Researcher: The target is a YdhG-like domain-containing protein: MNPSERIDQQIAALNDWRGHMMTRLRKLILEADPDITEEWKWETAVWSHQGLVCAVGAFKQTIKMNFFQGAFLEDPQKLFNAGLDAKKTRAIDFREGHTVDESALKDLIRAAVAHNSGGKRG

The starting antibody Fv is: VH: QVQLVQSGAEVKKPGSSVKVSCKASGYTFKKYYMHWVRQAPGQGLEWMGIIYISLGTVYYNQRFKGRVTITADESTSTAYMELSSLRSEDTAVYYCARRGDSIPVIAYWGQGTLVTVSS VL: DIVMTQTPLSLSVTPGQPASISCRSSQSLVSRFLGTELHWYLQKPGQSPQLLIYKVSNRASGVPDRFSGSGSGTDFTLKISRVEAEDVGVYYCMQSKLAPLTFGQGTKLEIK

This is the structural model for those sequences.
């Protein structure tokens, strides 16, 4: 079973706002860059572009979006709200009713992609 | 009170399509999601898919991919399931279903819609 | 797909006697973040299914305490301590750990 199918299976089994939020976040990640690929790692949905970009997992009362290199990204809209003391990672914890700034989130994802590319365009 | 009221029984010919409706009341329709489950006569229950209503995104059981279209109309609080290229083995009762209020699994069911496929 | 296997497929019980229904899954139903995603339904004759037990052992609203669920991992049991006439119907286990959601083949309970 390929990674995208495993992600489908996890999301479809979530029978509440978490399935809705994961669906929405997945769409935003894929819209941010057409070369982002889906992976299934650590029983979790993972997205990559020349290295790990982010992961989205469901928890009892939250959806957590982890940015593997988040500590090195500029976050001008202050989207990161979890893992703020970590060496490399940052996270966004979404709770039921949390408003998503889609433009800002896509910009953050693009920054993560650019970081993996070392900022190189050649 | 949560109510899921489905359209009436249908008799269809092989190769045709059927569209079953499920009208929801007693709750905020777009805040929940709708499952479709079928049951052939004398058989068990088979999950068909779920729609995330406000997004319009549907996750289908692969067994039905290509033949089933699940939709919802927020303005009428109605979910739909359309099955095309009908065969005799599609004869079944079709249910819409929703999770409980605080119970995180399917708990509310429509009354069922019998679809009979015969020549 | 996660396969759900029920035993027995048919059960005939004298009123007032206990009944026990087994359900086995082809893989663990434990979700690290969601708990154990095994549920039980009853479909009485001519009716839609109704939820009895969710997440292994939690009774749904209005379900009598003579119904209980237990188990872990891949092996689960529904017990009825004293069967009553109103308990007639088909009992299904169902998993919601991974889509497609899957049901056991059902256990028909009858009164003898």
């Amino acid at each position: 079973m390929n990674p995208s199918e495993r992600i489908d299976q996890q999301i479809a089994a979530l029978n509440d706002w978490r399935g809705h939020m994961m669906t929405r976040l997945r769409k935003l990640i894929l819209e941010a860059d057409p070369d982002i690929t889906e992976e299934w790692k650590w029983e979790t949905a993972v997205w990559s572009h020349q290295g790990l970009v982010c992961a989205v997992g469901a928890f009892k009362q939250t959806i957590k979006m982890n940015f593997f290199q988040g500590a090195f990204l500029e976050d001008p809209q202050k989207l990161f709200n979890a893992g703020l003391d970590a060496k490399k990672t940052r996270a966004i914890d979404f709770r039921e009713g949390h408003t998503v700034d889609e433009s800002a989130l896509k910009d953050l994802i693009r920054a993560a992609v650019a970081h993996n590319s070392g900022g190189k365009r050649g | 009170q949560v109510q899921l009221v489905q359209s009436g029984a249908e008799v269809k010919k092989p190769g045709s399509s059927v569209k079953v409706s499920c009208k929801a009341s007693g709750y905020t329709f777009k805040k929940y999601y709708m499952h479709w489950v079928r049951q052939a006569p004398g058989q068990g229950l088979e999950w068909m898919g779920i729609i995330y209503i406000s997004l319009g995104t549907v996750y289908y059981n692969q067994r039905f991919k290509g033949r089933v279209t699940i939709t919802a109309d927020e303005s009428t609080s109605t979910a739909y399931m359309e099955l095309s290229s009908l065969r005799s083995e599609d004869t079944a009762v079709y249910y819409c279903a929703r999770r409980g209020d605080s119970i995180p699994v399917i708990a509310y069911w429509g009354q069922g819609t019998l679809v009979t496929v015969s020549s | 797909d996660i396969v759900m296997t029920q035993t027995p497929l048919s059960l005939s019980v004298t009123p007032g006697q206990p009944a026990s229904i087994s359900c086995r899954s082809s893989q663990s139903l434990v979700s690290r973040f969601l708990g154990t995603e095994l549920h039980w339904y009853l479909q009485k004759p001519g009716q839609s299914p109704q939820l009895l037990i969710y997440k292994v052992s939690n009774r749904a609203s209005g379900v009598p305490d003579r119904f209980s669920g237990s188990g872990s991992g891949t092996d689960f049991t529904l017990k009825i301590s004293r069967v009553e006439a109103e308990d007639v119907g088909v009992y299904y286990c169902m998993q919601s750990k991974l889509a497609p959601l899957t049901f056991g083949q059902g256990t028909k309970l009858e009164i003898k």

Modeller: All the structures and binding changes here are computational predictions, not experimental observations.

Researcher: Numbering each chain sequentially, what do heavy Y52N, heavy R99K and light A99R do?

Modeller: That design is a far poorer predicted binder than the starting parent. In the parent, heavy Y52 lies against target I11, G19 and H20 and hydrogen-bonds to the I11 backbone. Heavy R99 forms a salt bridge with target D16, and the light A99 backbone bonds to target Q9. The mutant cannot be placed reliably, and no single mutation can be blamed.

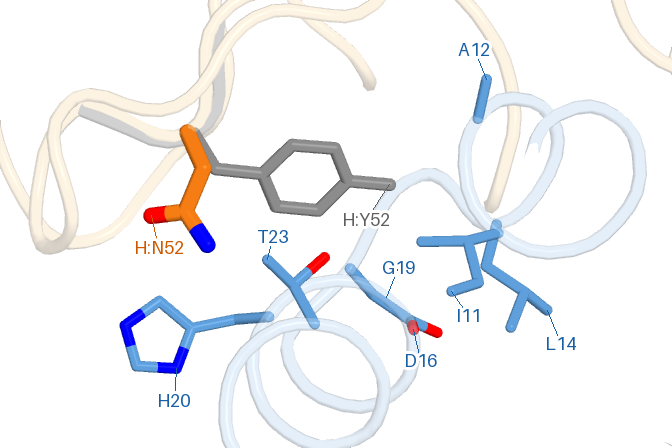
Heavy Y52N is overlaid on the parent's pose near target I11, G19 and H20, with the old side chain gray, the new one orange and target residues blue. Dashes in these pictures mark polar contacts in a single prediction; the text counts only contacts that most of the models share.

Researcher: What about heavy L55P with light R32L?

Modeller: It underperforms in silico. Heavy L55 touches target H20, T23 and R24, whereas proline reaches only H20. Hydrogen bonds from heavy H35 to target N15 and heavy S54 to target H20 also disappear, so proline may distort the loop. Light R32 only grazes target W42 and T44, and leucine there makes no lasting contact.

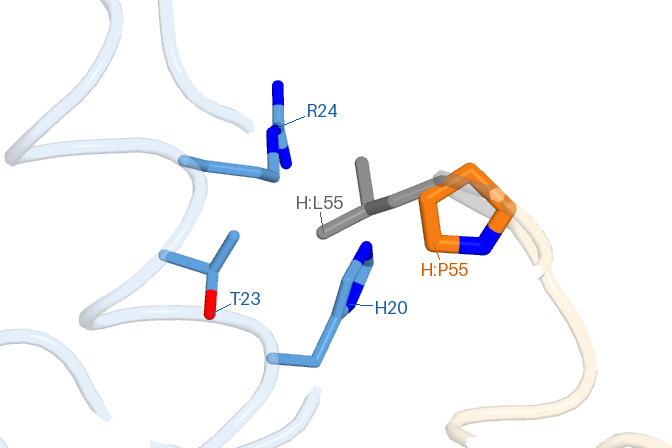
Heavy L55P is shown with target H20, T23 and R24.

Researcher: And heavy Y33R with heavy Y59I?

Modeller: By the score, it is far inferior. In the parent, heavy Y33 rests against target N15, D16 and H20, while heavy Y59 covers target D8, I11 and A12 and hydrogen-bonds to T23. Both rings go at once, and without a dependable pose their effects stay unclear.

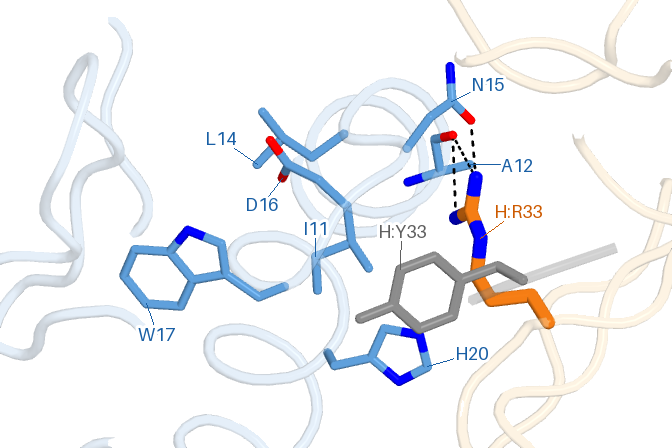
Heavy Y33R is shown near target N15, D16 and H20.

Researcher: How does light S96W fare alone?

Modeller: It underperforms badly in silico. The serine just brushes target A13. The mutant has no trustworthy pose, but a plausible inference is that tryptophan is too large for the space beside that helix.

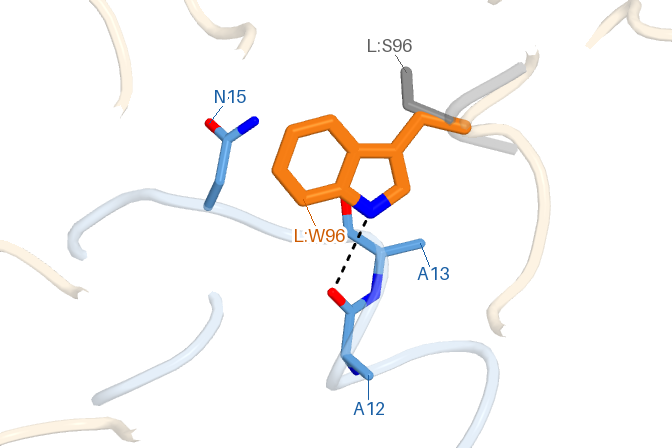
Light S96W appears beside target A12, A13 and N15.

Researcher: What happens with heavy Y33K and light F33W?

Modeller: The result is a much poorer predicted binder. Lysine replaces the ring lying against target N15, D16 and H20, and tryptophan enlarges the one touching target F59. The new contacts are unknown because the pose is uncertain.

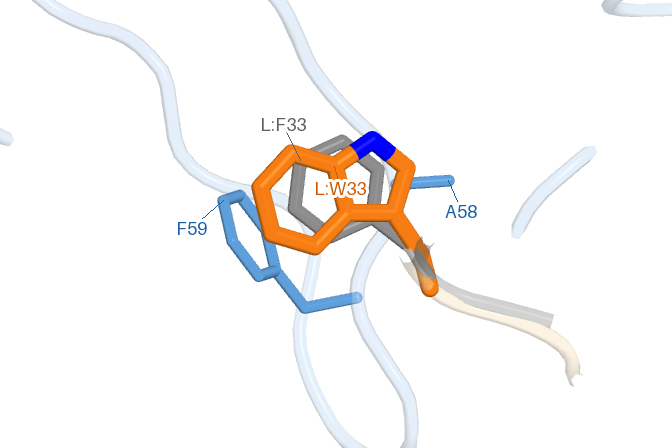
Light F33W is overlaid on the parent's pose beside target A58 and F59.

Researcher: And heavy Y33Q alone?

Modeller: It greatly outperforms the parent in silico and takes its place. Tyrosine sits against target N15, D16 and H20 and bonds to the D16 backbone, yet glutamine only skims N15 and D16. The contacts don't explain the gain. Perhaps the rigid ring fits this polar patch awkwardly.

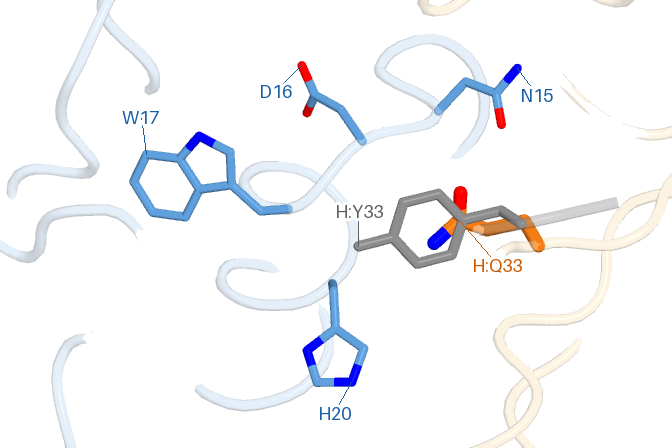
Heavy Y33Q is shown with target N15, D16, W17 and H20.

Researcher: On that parent, what do heavy L55V, heavy G56D and light S96G give?

Modeller: A better predicted binder, so all three are carried forward. Heavy V55 gives up target H20 but keeps T23, R24 and a backbone hydrogen bond to K27. Heavy D56 lightly touches target K27, where glycine has no stable contact, so the opposite charges may help. Light 96 grazes target A13 either way. Heavy Q33 also gains bonds to the target's L14 and D16 backbone, while heavy S54 loses its bond to H20. The credit belongs to the set.

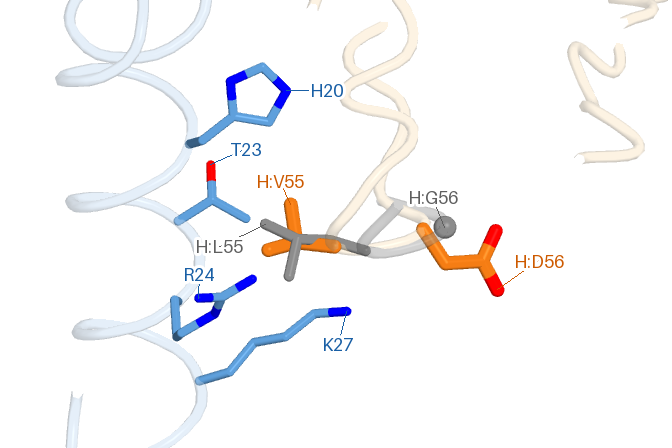
Heavy L55V and G56D appear with target H20, T23, R24 and K27.

Researcher: What about heavy S54E, T57I and P104D?

Modeller: That design is far inferior by the score. It gains salt bridges from heavy E54 to target R24 and heavy D104 to target R18, where the old residues hardly touch. However, heavy D104 also sits near the negative target D16. Isoleucine lacks the heavy T57 hydroxyl that bonds to target K27, and the heavy V55 bond to K27 goes too. Repulsion and lost hydrogen bonds may outweigh the new pairs.

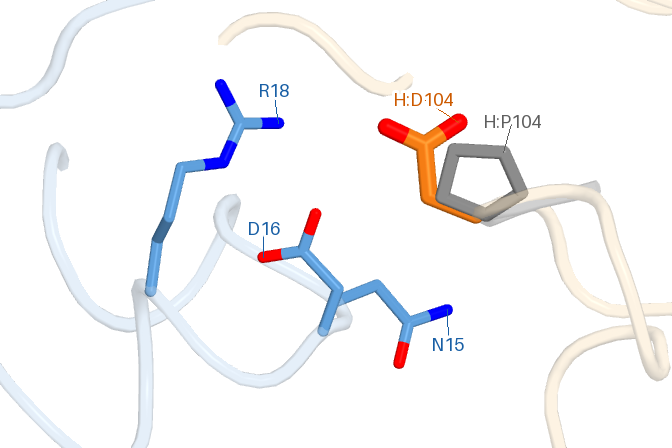
Heavy P104D is shown among target N15, D16 and R18.

Researcher: How do heavy Q33Y, heavy T57I and light R32P compare?

Modeller: Together they underperform severely in silico. The mutations replace heavy Q33, which bonds to the target's L14 and D16 backbone, and remove the hydroxyl that meets target K27. Light R32 only brushes the target's W42 loop. No reliable pose emerges, though the result agrees with the earlier preference for glutamine over tyrosine.

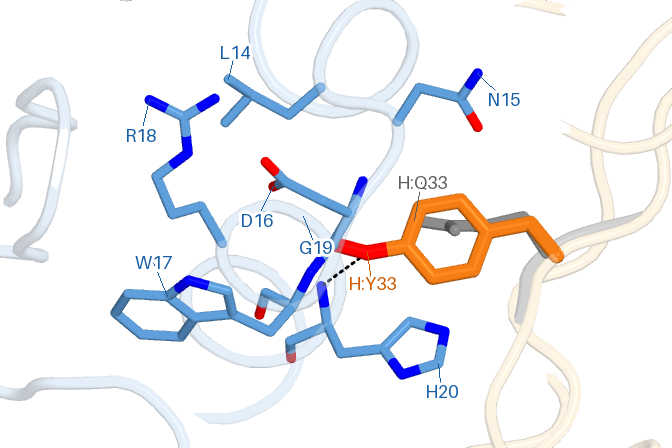
Heavy Q33Y appears beside the target stretch from L14 to H20.

Researcher: And heavy Q33L with heavy Y52N?

Modeller: This is a far poorer predicted binder. In the parent, heavy Y52 bonds to the target backbone at I11, A12 and L14. Asparagine probably cannot match its reach, and leucine cannot make glutamine's side-chain hydrogen bonds. Both designs containing heavy Y52N lack a settled pose, but neither isolates it.

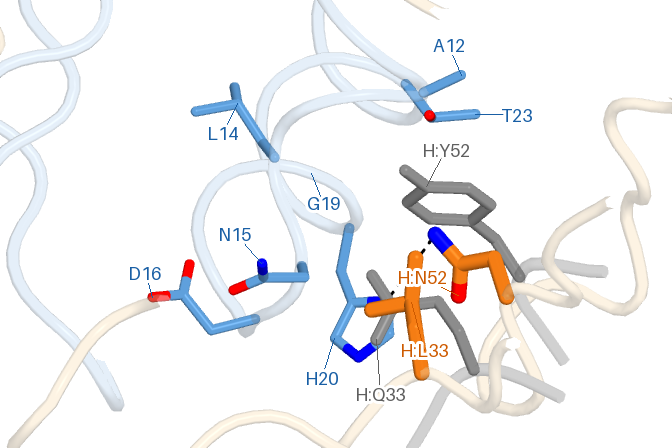
Heavy Y52N and Q33L are shown near target A12, L14, N15, D16 and H20.

Researcher: What do heavy Q33A and P104G do?

Modeller: The design is about level by the score, so the parent stays. Alanine loses glutamine's hydrogen bonds and only grazes target N15 and H20, while glycine, like proline, hardly touches N15. Neighbours may compensate: heavy S54 regains its bond to target H20, and heavy Y52 bonds to the target backbone at N15 instead of A12 and L14. Glutamine seems dispensable, at least in this pairing.

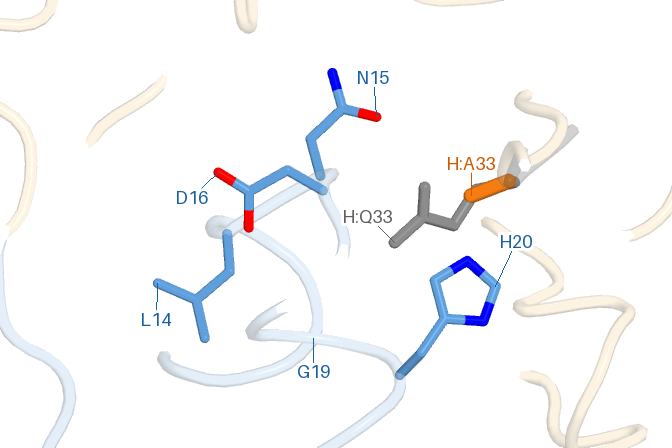
Heavy Q33A is shown near target L14, N15, D16 and H20.

Researcher: What about heavy Q33Y, heavy V55P and light L34G?

Modeller: In silico, it underperforms the parent. Tyrosine trades glutamine's bonds to the target backbone for one to H20. Proline's backbone also bonds to target H20, but valine's contacts with T23, R24 and K27 are lost. Glycine removes the light L34 contact with target L14. Heavy R99 gains a salt bridge to target D16, which apparently does not make up for the losses.

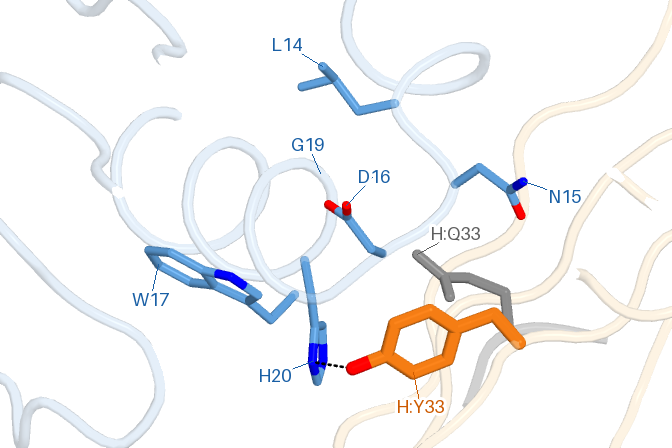
Heavy Q33Y appears with target L14, N15, D16 and H20.

Researcher: And heavy P104S with light G96S?

Modeller: It is superior by the score and becomes the parent. Where proline only grazes target N15, heavy S104 bonds to N15 through its backbone and also hydrogen-bonds to D16. Heavy Q33 shifts its bonds to target N15 and H20. Light 96, serine again, still just brushes target A13. The contacts point to heavy S104, which adds a backbone NH and a hydroxyl without aspartate's charge, but the mutation is not isolated.

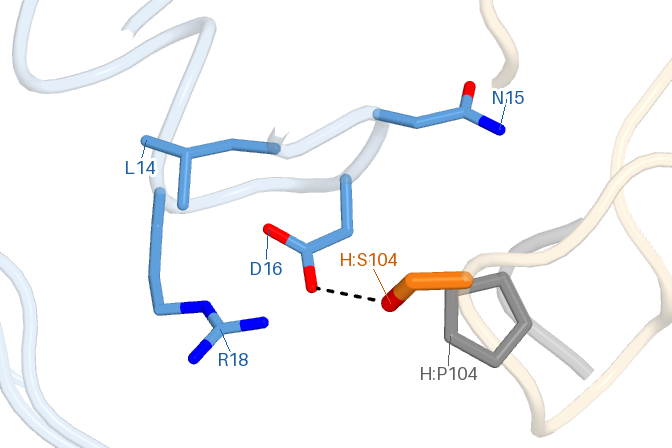
Heavy P104S is shown with target L14, N15, D16 and R18.

Researcher: How do heavy I50H, light F33I and light L34I fare?

Modeller: They make a poorer predicted binder. Heavy H50 gains a bond to the target A12 backbone but loses isoleucine's contact with N15. Light I33 touches target A58 and F59 without the parent's backbone bond to K60, and light I34 leaves F59. Heavy Q33 also loses its bond to target H20. The beta-branched isoleucines may reshape the light-chain loop, though histidine could contribute to the decline.

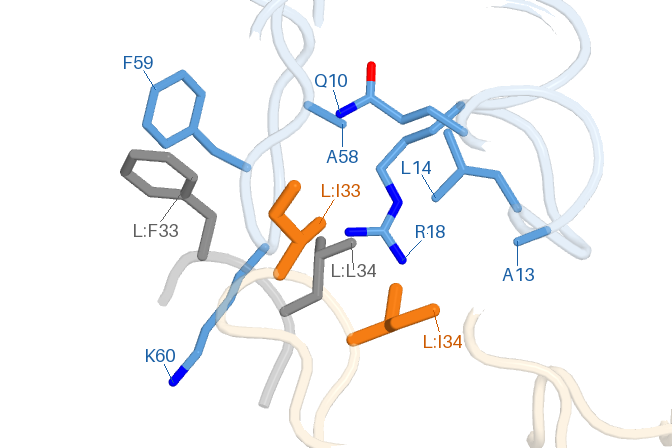
Light F33I and L34I appear near target L14, A58, F59 and K60.

Researcher: Which design is best overall?

Modeller: The one carrying heavy Y33Q, L55V, G56D and P104S, with the light chain back at its starting sequence. It is a far better predicted binder than the start, with a confidently modelled interface: VH: QVQLVQSGAEVKKPGSSVKVSCKASGYTFKKYQMHWVRQAPGQGLEWMGIIYISVDTVYYNQRFKGRVTITADESTSTAYMELSSLRSEDTAVYYCARRGDSISVIAYWGQGTLVTVSS VL: DIVMTQTPLSLSVTPGQPASISCRSSQSLVSRFLGTELHWYLQKPGQSPQLLIYKVSNRASGVPDRFSGSGSGTDFTLKISRVEAEDVGVYYCMQSKLAPLTFGQGTKLEIK

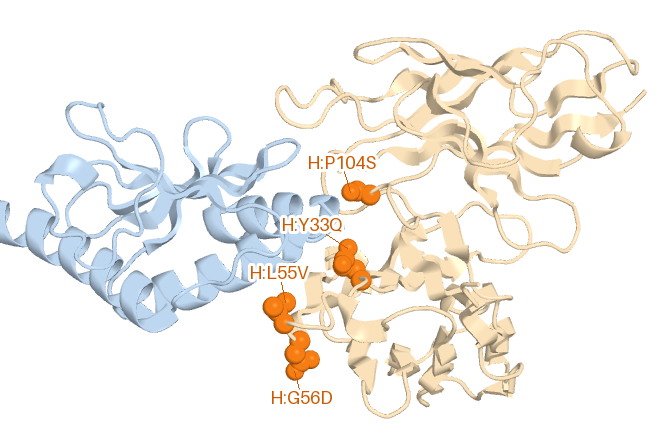
The final complex shows the target in pale blue, the binder in pale orange and side chains that differ from the start as orange spheres.

Researcher: What does this target want from a binder?

Modeller: At the target's N15 and D16 loop, the predictions favor modest-sized, neutral hydrogen-bonding residues, heavy Q33 and S104, alongside heavy H35 and R99. Only heavy Y33Q is shown to help on its own.

Along the target's helices, they favor keeping the tyrosines at heavy 52 and 59, an aliphatic residue at heavy 55, and the heavy T57 hydroxyl for target K27, with heavy D56 nearby. Light F33 and L34 provide hydrophobic cover for target F59, and the light A99 backbone holds target Q9.

They disfavor tyrosine at heavy 33 and tryptophan at light 96. Combined mutations also suggest avoiding positive charge at heavy 33, proline at heavy 55 and an acid beside target D16, even when it adds a salt bridge.